# Fitting a helical minibinder to a cold shock domain

The target, a cold shock domain-containing protein from Chloroflexota: MKTAVSSTTDTAEKDLSFTPPATIQIDPQTGKYLGRMKWFNSRKGYGFIMRGGGEEIFFHKSNTLVDPEQLQEGQWVLYDVEETNKGPEATDVEPYEGDTSLLE

The starting binder, 77 residues long: PLHLEYEEFKEAVKDEEFRLKIFAEIREIKRRLKGSQRLRQLIREFRRAMLRVVNGGGSEEDYRELYRLRQEILAQV

This is the structural model for those sequences.
């Protein structure tokens, strides 16, 4: 009888070491988007940020404001969005240094 | 975008909801001018100016610079 409870969101949590953002959020101090690092691959030179609402956005290492090796999986980051011929891309990616307890 | 004279802008920007509206304007301008290096630089300067106002209480000079940068961003379109 209780097996239905264990199958709801556990699979998504097992695939990630952190909870993805529920919604796309904006930092009111900077006007930048908030997201959580999904991964960065140093050999490929790019990664993805989880935006919220199931959306992800690509970023290249040349578009970070810090050494991208310092951006850990699940870390909250700020980013802008640049529309390109290949679709949206995150730019000016940096660690979020604010209070994450209010973020969803 | 709202047209505001400096004194109205100075008071309005103290409100968080208004600051969010300003940033939404800027994101739309960025979307329309994709790839503009000038606009990217102006936005970075605007953010720094906004942080001085929000975090430091803002001198008259800080508010004047913030206003000037907003006007320059709006002039890109």
């Amino acid at each position: 009888m209780k097996t239905a409870v264990s199958s709801t969101t556990d699979t998504a949590e097992k695939d990630l070491s952190f909870t993805p953002p529920a919604t796309i959020q904006i930092d009111p101090q900077t006007g930048k988007y908030l997201g959580r690092m999904k991964w960065f691959n140093s050999r490929k030179g790019y990664g993805f940020i989880m935006r919220g609402g199931g959306e992800e956005i690509f970023f290249h290492k040349s578009n970070t404001l810090v050494d991208p090796e310092q951006l850990q999986e699940g870390q909250w980051v700020l980013y802008d969005v640049e529309e390109t011929n290949k679709g949206p891309e995150a730019t000016d990616v940096e660690p979020y240094e604010g209070d994450t307890s209010l973020l969803e | 975008p709202l047209h505001l004279e400096y004194e109205e802008f100075k008071e309005a920007v103290k409100d968080e909801e208004f600051r969010l509206k300003i940033f939404a304007e800027i994101r739309e301008i960025k979307r329309r001018l994709k790839g503009s290096q000038r606009l990217r630089q102006l936005i970075r300067e605007f953010r720094r100016a906004m942080l001085r106002v929000v975090n430091g209480g803002g001198s008259e000079e800080d508010y004047r610079e913030l206003y000037r940068l907003r006007q320059e961003i709006l002039a890109q379109v």

The site has two parts: a target loop from Ile26 to Lys32, and neighboring target strands bearing Tyr33 and the acidic Asp80, Glu82, Glu83 and Asp92. The binder meets both, mainly with helices 2 and 3. All structures and binding changes described here are computational predictions, not laboratory observations.

In each round, a script applies mutations to the best design so far, called the template. Target residues are labelled as such; all others belong to the binder.

## Where the helices meet the loop and strands

Q: In round 1, what does R19W+R47Y+M50N do?

A: Computed binding drops sharply, and the starting design remains the template. There, Arg47 forms a salt bridge with target Asp80, hydrogen-bonds to the backbone of target Thr30 and lies against target Thr30 and Lys32. Arg19 and Met50 only graze the loop. Losing Arg47's charge is a plausible cause, but the variant cannot be placed reliably on the target.

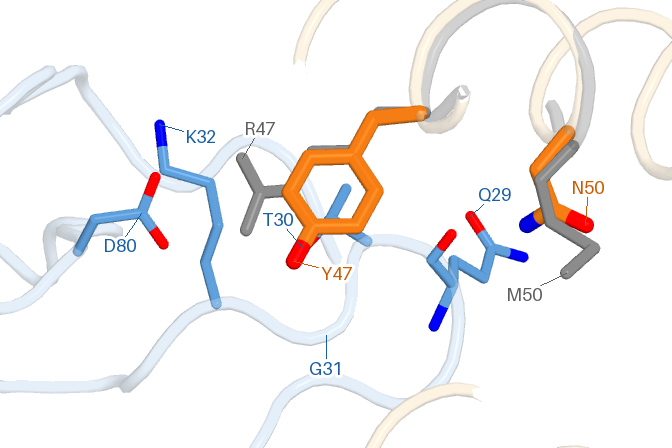
R47Y+M50N overlaid on the template's pose, with old side chains in gray, new ones in orange, and target residues including Gln29, Thr30 and Asp80 in blue. Throughout, dashed lines are the polar contacts of just the one model drawn; some don't hold up in repeat predictions, and the text doesn't count them.

Q: How does R19D+K30E+K34L fare in round 2?

A: It ranks far worse and is discarded, with no dependable binding geometry. In the template, Lys30 pairs with target Glu82 and Lys34 rests on target Glu83. Removing positive charges and adding negative ones probably makes a poor match for these acidic strands.

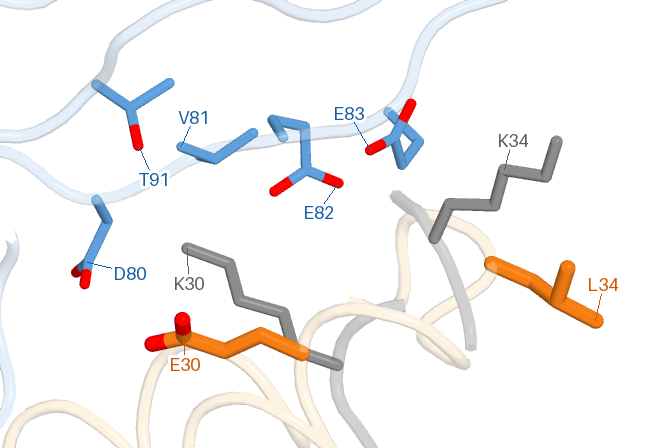
K30E+K34L overlaid on the template's pose beside target Asp80, Glu82 and Glu83.

Q: What comes of D15S+F23Y+V54L in round 3?

A: It outperforms the template in silico and replaces it. On helix 2, Tyr23 keeps phenylalanine's packing against target Gln29, Thr30 and Gly31, and its hydroxyl adds a hydrogen bond to the target's Gln29 backbone. On helix 3, the longer Leu54 settles against target Gln29, which valine hardly reaches. Loop position 15 has no lasting contact either way.

Elsewhere, Lys30 gains packing against target Glu82, while Gly35 loses its backbone hydrogen bond to that residue. A closer fit around the target loop likely explains the gain, though no mutation is tested alone.

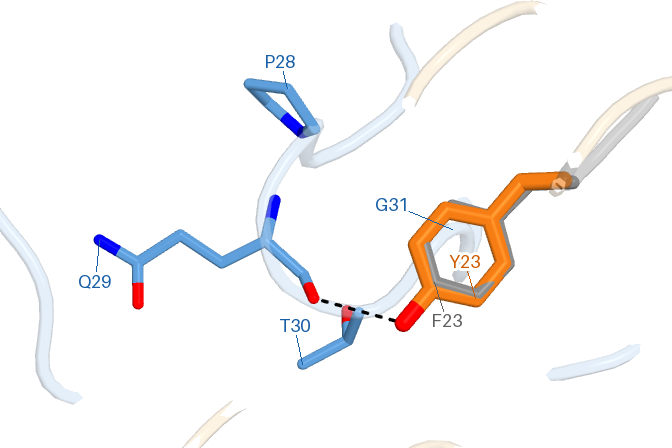
F23Y beside target Gln29, Thr30 and Gly31.

Q: Where does R27M+K30Y+R44K rank in round 4?

A: Far below the template. Arg27 hydrogen-bonds to the backbone of target Gly31 and leans on target Tyr33; methionine does neither. Tyr30 hydrogen-bonds to target Glu82 but lacks lysine's salt bridges to target Asp80 and Glu82. Lys44 only brushes target Asp92, arginine's charge partner. Together, these changes seem to loosen the hold on both loop and strands.

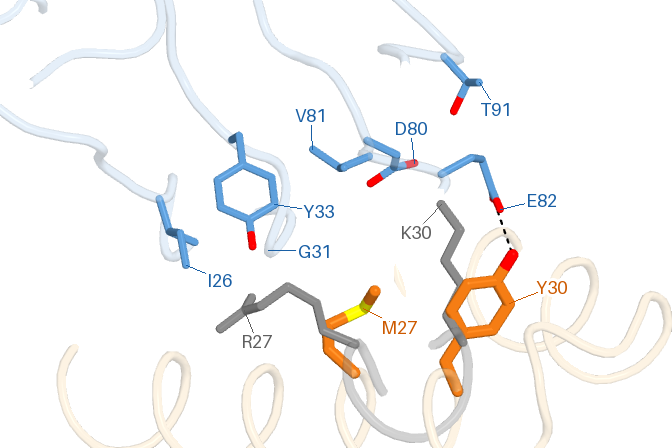
R27M+K30Y near target Gly31, Tyr33, Asp80 and Glu82.

Q: What is the effect of Y23P+K34I in round 5?

A: The pair is predicted to destabilize the complex severely, and no reliable arrangement emerges. Proline removes the ring and hydroxyl that Tyr23 sets against the target loop and, lacking a backbone NH, may also distort helix 2. Replacing Lys34, which contacts target Glu83, could contribute.

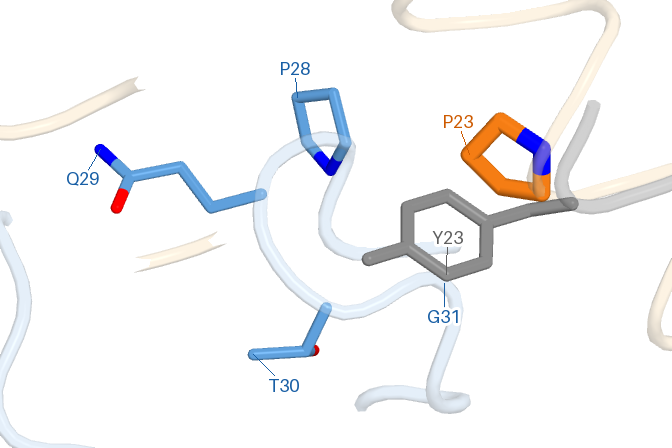
Y23P overlaid on the template's pose at target Pro28 to Gly31.

Q: Round 6 brings K34R+R40S+R47A. How does computed binding respond?

A: It goes down steeply, leaving the binder's placement uncertain. Serine cannot reproduce Arg40's salt bridges to target Glu82 and Asp92, and a small, neutral alanine cannot link target Thr30 and Asp80 as Arg47 does. Those losses are likelier culprits than K34R, which preserves charge.

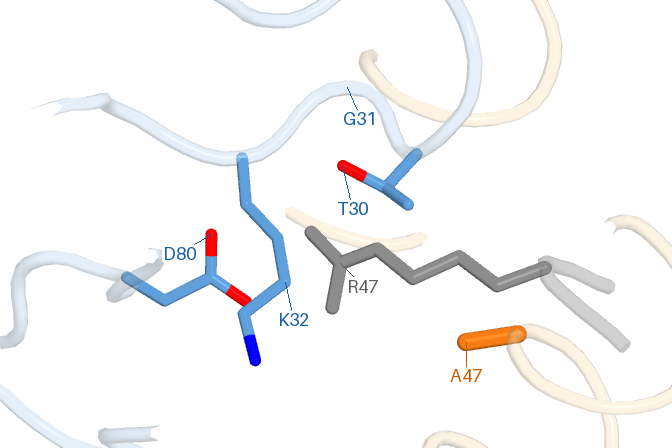
R47A beside target Thr30, Lys32 and Asp80.

Q: What happens with M50H+L54S in round 7?

A: The variant underperforms badly in silico. His50 hydrogen-bonds to the backbone of target Gln29, and Ser54 exchanges leucine's packing on that residue for a hydrogen bond. Gly35 and Arg40 gain hydrogen bonds too. However, Tyr23 loses both its bond and its packing with target Gln29, and Leu51 comes away from target Thr30. New polar contacts, which must compete with water, apparently do not repay the disturbed fit.

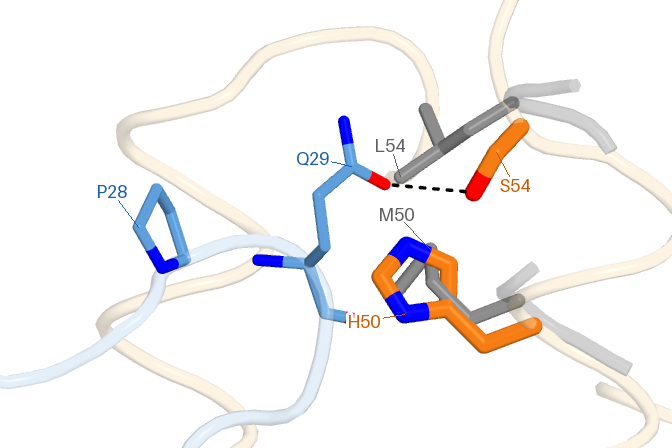
M50H+L54S next to target Pro28 and Gln29.

## Along the acidic strands

Q: How does K30N+K34D+L54A compare in round 8?

A: It ranks much worse and has no trustworthy docked position. Asn30 lacks the charge that pairs Lys30 with target Asp80 and Glu82. Asp34 puts an acid where lysine meets target Glu83, and Ala54 removes most of the side chain covering target Gln29. Any of these could hurt.

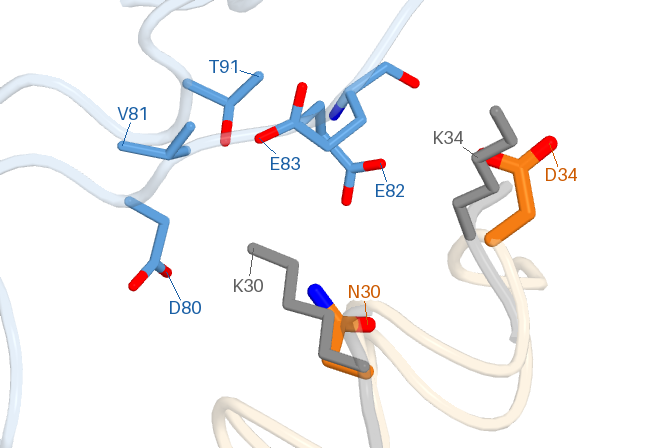
K30N+K34D overlaid on the template's pose near target Asp80, Glu82 and Glu83.

Q: What does K30R+R47K do in round 9?

A: It is predicted to impair binding greatly, and the complex is poorly defined. Both template residues form salt bridges with target Asp80, and both replacements remain positive, so charge alone seems insufficient. Arginine's longer reach and flat guanidinium group may be what lets position 47 also engage the target's Thr30 backbone, though the bulkier Arg30 could share the blame.

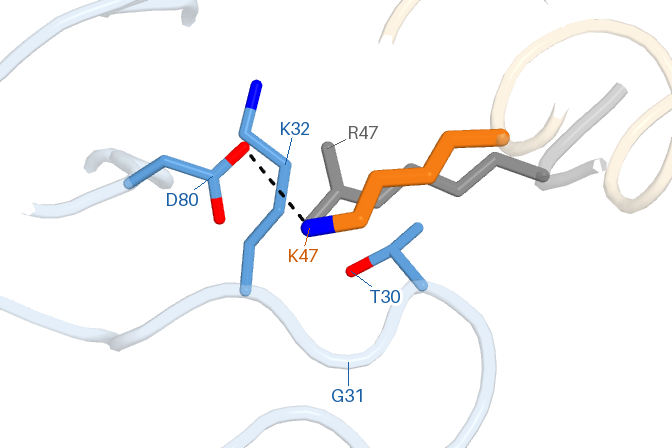
R47K with target Thr30, Gly31, Lys32 and Asp80.

Q: And E16Q+R44W, in round 10?

A: Computed binding is essentially unchanged, so the template stays. Gln16 sits against target Pro28 just as glutamate does. Trp44 gives up the salt bridge to target Asp92 and finds no stable partner. Meanwhile, Lys34 gains a hydrogen bond to the backbone of target Glu83, and Lys30 loses packing on target Glu82. Arg44's bridge looks dispensable here, unless the other changes offset its loss.

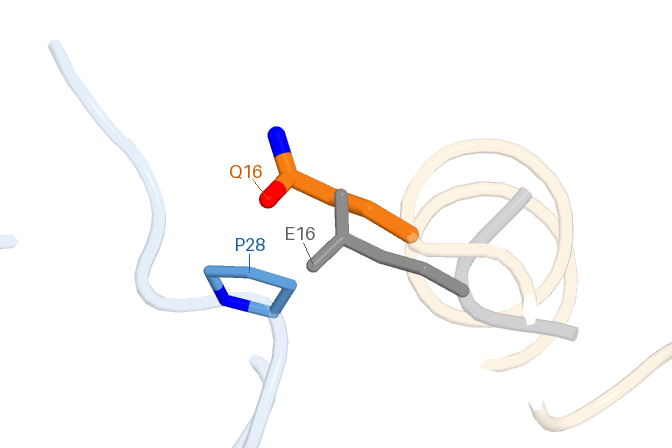
E16Q beside target Pro28.

Q: What follows from R40K+N55H in round 11?

A: Computed binding goes up, and this becomes the template. His55 hydrogen-bonds to target Gln29, which asparagine only skims. Lys40 surrenders arginine's salt bridges to target Glu82 and Asp92, and Lys30 loses its packing against target Glu82. The new bond to the loop may outweigh these losses, but the two mutations cannot be credited separately.

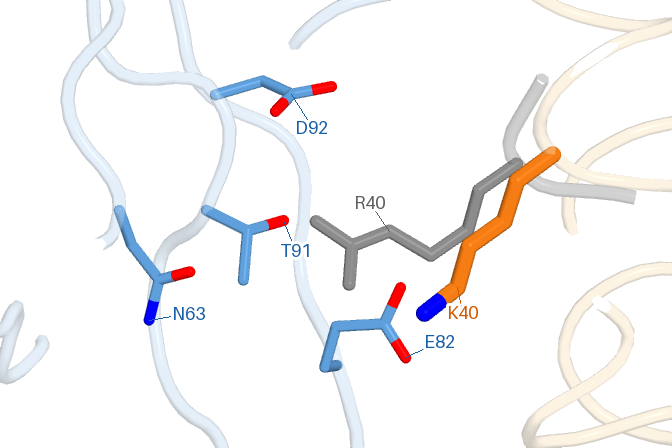
R40K among target Asn63, Glu82, Thr91 and Asp92.

Q: How does K30E+R44K+L51V perform in round 12?

A: It underperforms by a wide margin in silico. Glu30 loses lysine's salt bridges to target Asp80 and Glu82, presumably repelled by them. Lys44 scarcely reaches target Asp92, and the shorter Val51 retains only a glancing contact where leucine presses on target Thr30.

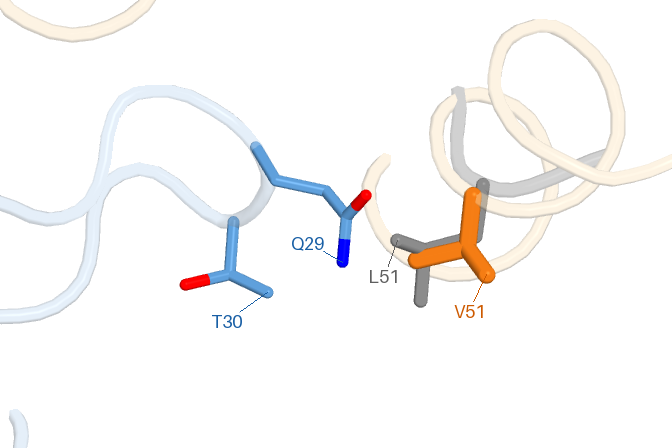
L51V near target Gln29 and Thr30.

## Around the target's Pro28 loop and its neighbors

Q: What does L2M+E16A change in round 13?

A: It is predicted to improve binding, and both mutations enter the template. Position 2 makes no persistent target contact, and position 16 lies against target Pro28 before and after, so the contacts do not explain the gain. Alanine's preference for helices is one possible contribution.

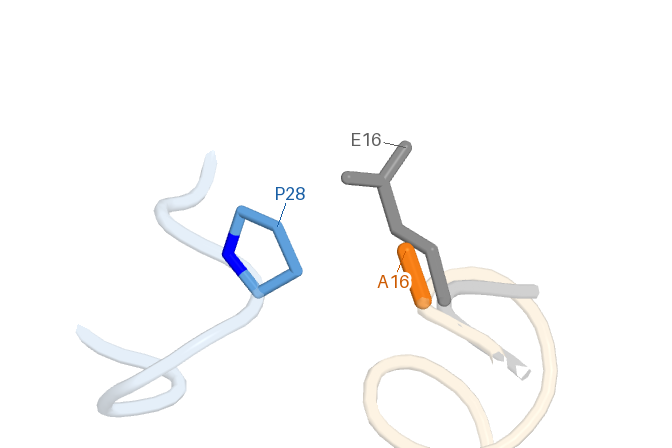
E16A next to target Pro28.

Q: Round 14 applies A16E+Y23F. Where does it rank?

A: Worse than the template. Glu16 still meets target Pro28 and Phe23 still covers target Gln29 to Gly31, but the hydrogen bond to the target's Gln29 backbone disappears. This suggests the tyrosine hydroxyl is useful, although restoring glutamate may also carry a cost.

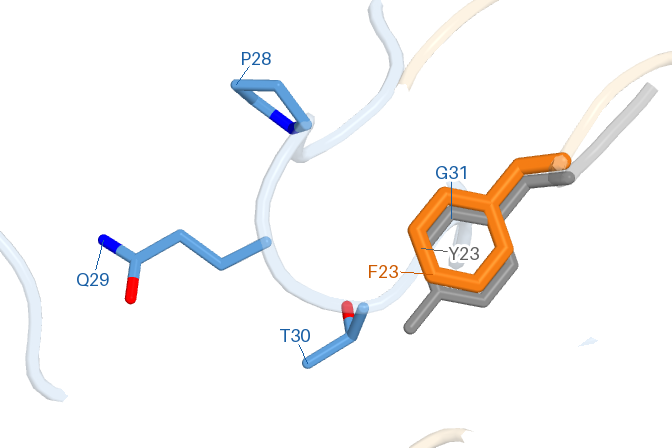
Y23F alongside target Pro28, Gln29, Thr30 and Gly31.

Q: What is predicted for R19V+R47K in round 15?

A: A large fall in computed binding, with no well-defined complex. Arg19 has only marginal contact with target Pro28, whereas Arg47 connects target Thr30 and Asp80. Given round 9, the simplest reading is that lysine cannot stand in at position 47.

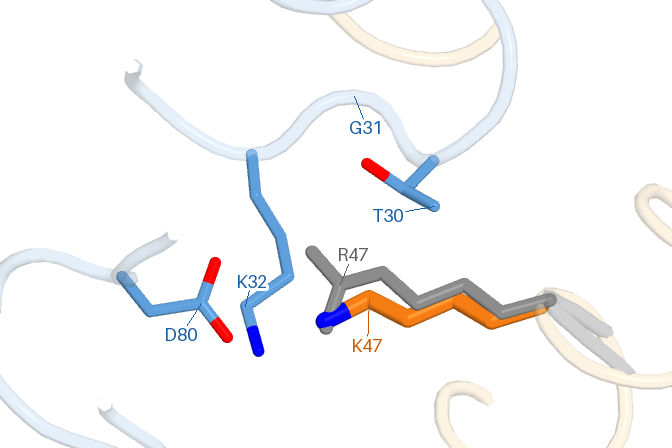
R47K overlaid on the template's pose by target Thr30, Lys32 and Asp80.

Q: How does A16S+L20I turn out in round 16?

A: It is predicted to destabilize the complex strongly. Ser16 keeps little of alanine's contact with target Pro28. Leu20 spans target Ile26 and Pro28, while isoleucine reaches only the proline. This nonpolar patch may suit neither a hydroxyl nor a differently branched side chain, and both replacements favor helices less.

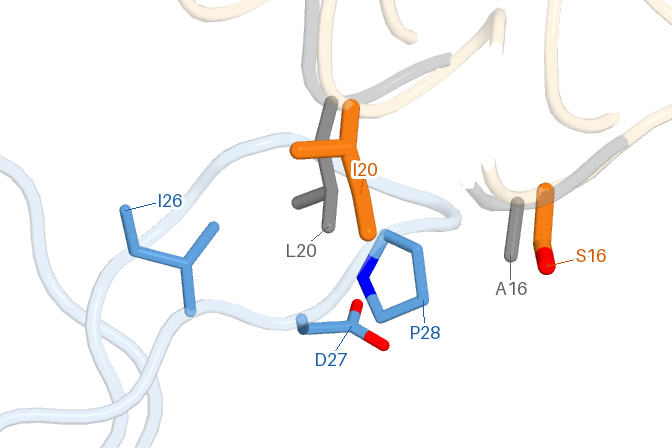
A16S+L20I beside target Ile26, Asp27 and Pro28.

Q: What about Y23F+K40R in round 17?

A: It underperforms in silico. Arg40 regains a salt bridge to target Glu82 and Arg19 adds a hydrogen bond to the backbone of target Pro28, yet Phe23 again cannot bond to the target's Gln29 backbone. Both rounds containing Y23F rank worse, which strengthens the case for the hydroxyl without isolating it.

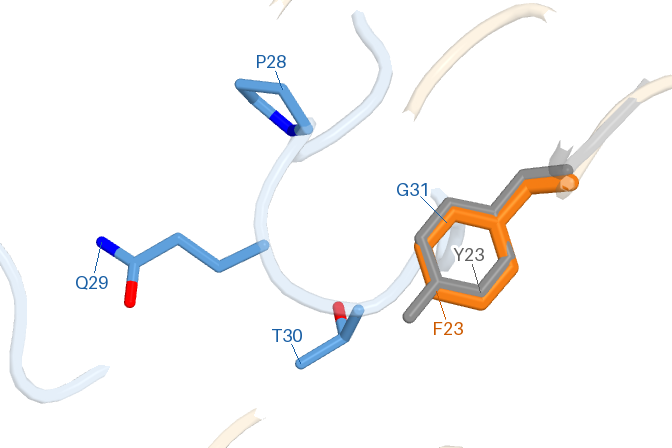
Y23F at the target loop from Pro28 to Gly31.

Q: In round 18, how does R47V+M50T fare?

A: It ranks far worse, and the binder cannot be positioned with confidence. Valine has neither Arg47's charge for target Asp80 nor its side-chain donors for the target's Thr30 backbone. Met50 hardly contacts target Gln29, so position 47 is the stronger suspect, though both beta-branched replacements could weaken helix 3.

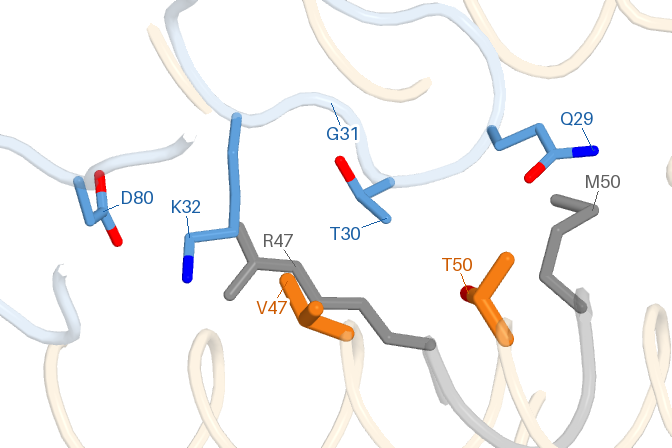
R47V+M50T near target Gln29, Thr30, Lys32 and Asp80.

Q: What results from K30I+R44K+M50G in round 19?

A: Computed binding goes down sharply, and the template stands. None of the new residues holds a target contact, so the salt bridges from positions 30 and 44 vanish. Tyr23 also lets go of target Gln29, and Arg27 loses its bond to target Gly31. Weaker attraction to the strands and a flexible glycine in helix 3 may shift the whole binding face.

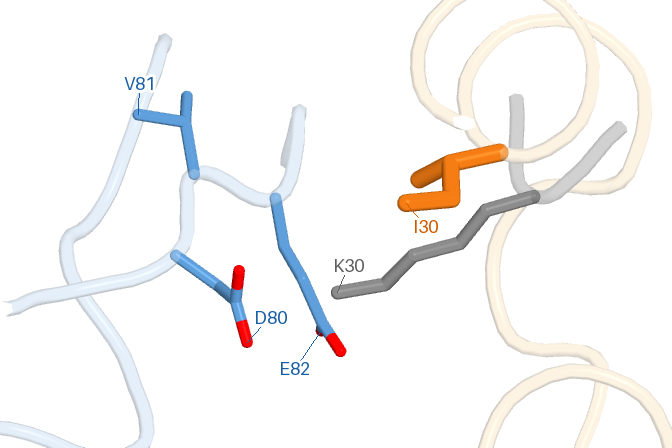
K30I beside target Asp80, Val81 and Glu82.

## The interface as a whole

The best design is the template from round 13. It carries L2M+D15S+E16A+F23Y+R40K+V54L+N55H, ranks far better than the start and has a confidently predicted interface.

Its sequence: PMHLEYEEFKEAVKSAEFRLKIYAEIREIKRRLKGSQRLKQLIREFRRAMLRVLHGGGSEEDYRELYRLRQEILAQV

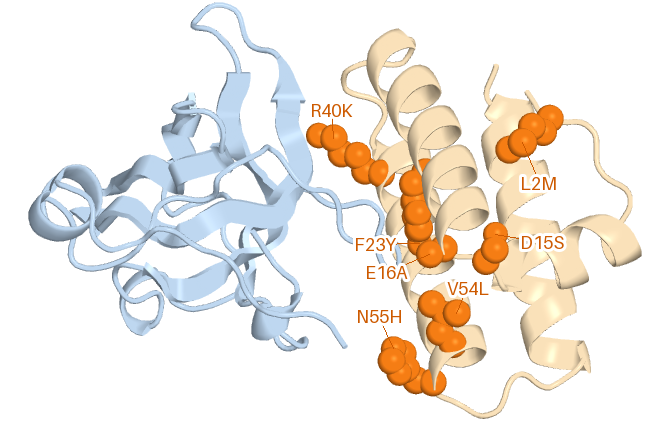
The final complex, with the target in pale blue, the binder in pale orange and side chains that differ from the start as orange spheres.

The predictions favor a binder that wraps the target loop and donates hydrogen bonds to its backbone: Tyr23 to target Gln29, Arg27 to target Gly31, and Arg47 to target Thr30. Around these, they favor helix-friendly nonpolar side chains, with Ala16 and Leu20 at target Pro28 and Leu54 at target Gln29, where His55 adds a hydrogen bond.

On the acidic strands, they favor precisely placed positive charge: Lys30 for target Asp80 and Glu82, and Arg47 for target Asp80, even though it sits near the positive target Lys32. Lys34 bonds to the backbone of target Glu83. Every round replacing one of these three binder residues ranks far worse, though always alongside other mutations. The salt bridges from positions 40 and 44 appear more negotiable.

The predictions argue against acids facing the strands, proline or glycine within the helices, and small polar residues in place of loop packing. They also caution against treating lysine and arginine, or leucine and isoleucine, as interchangeable.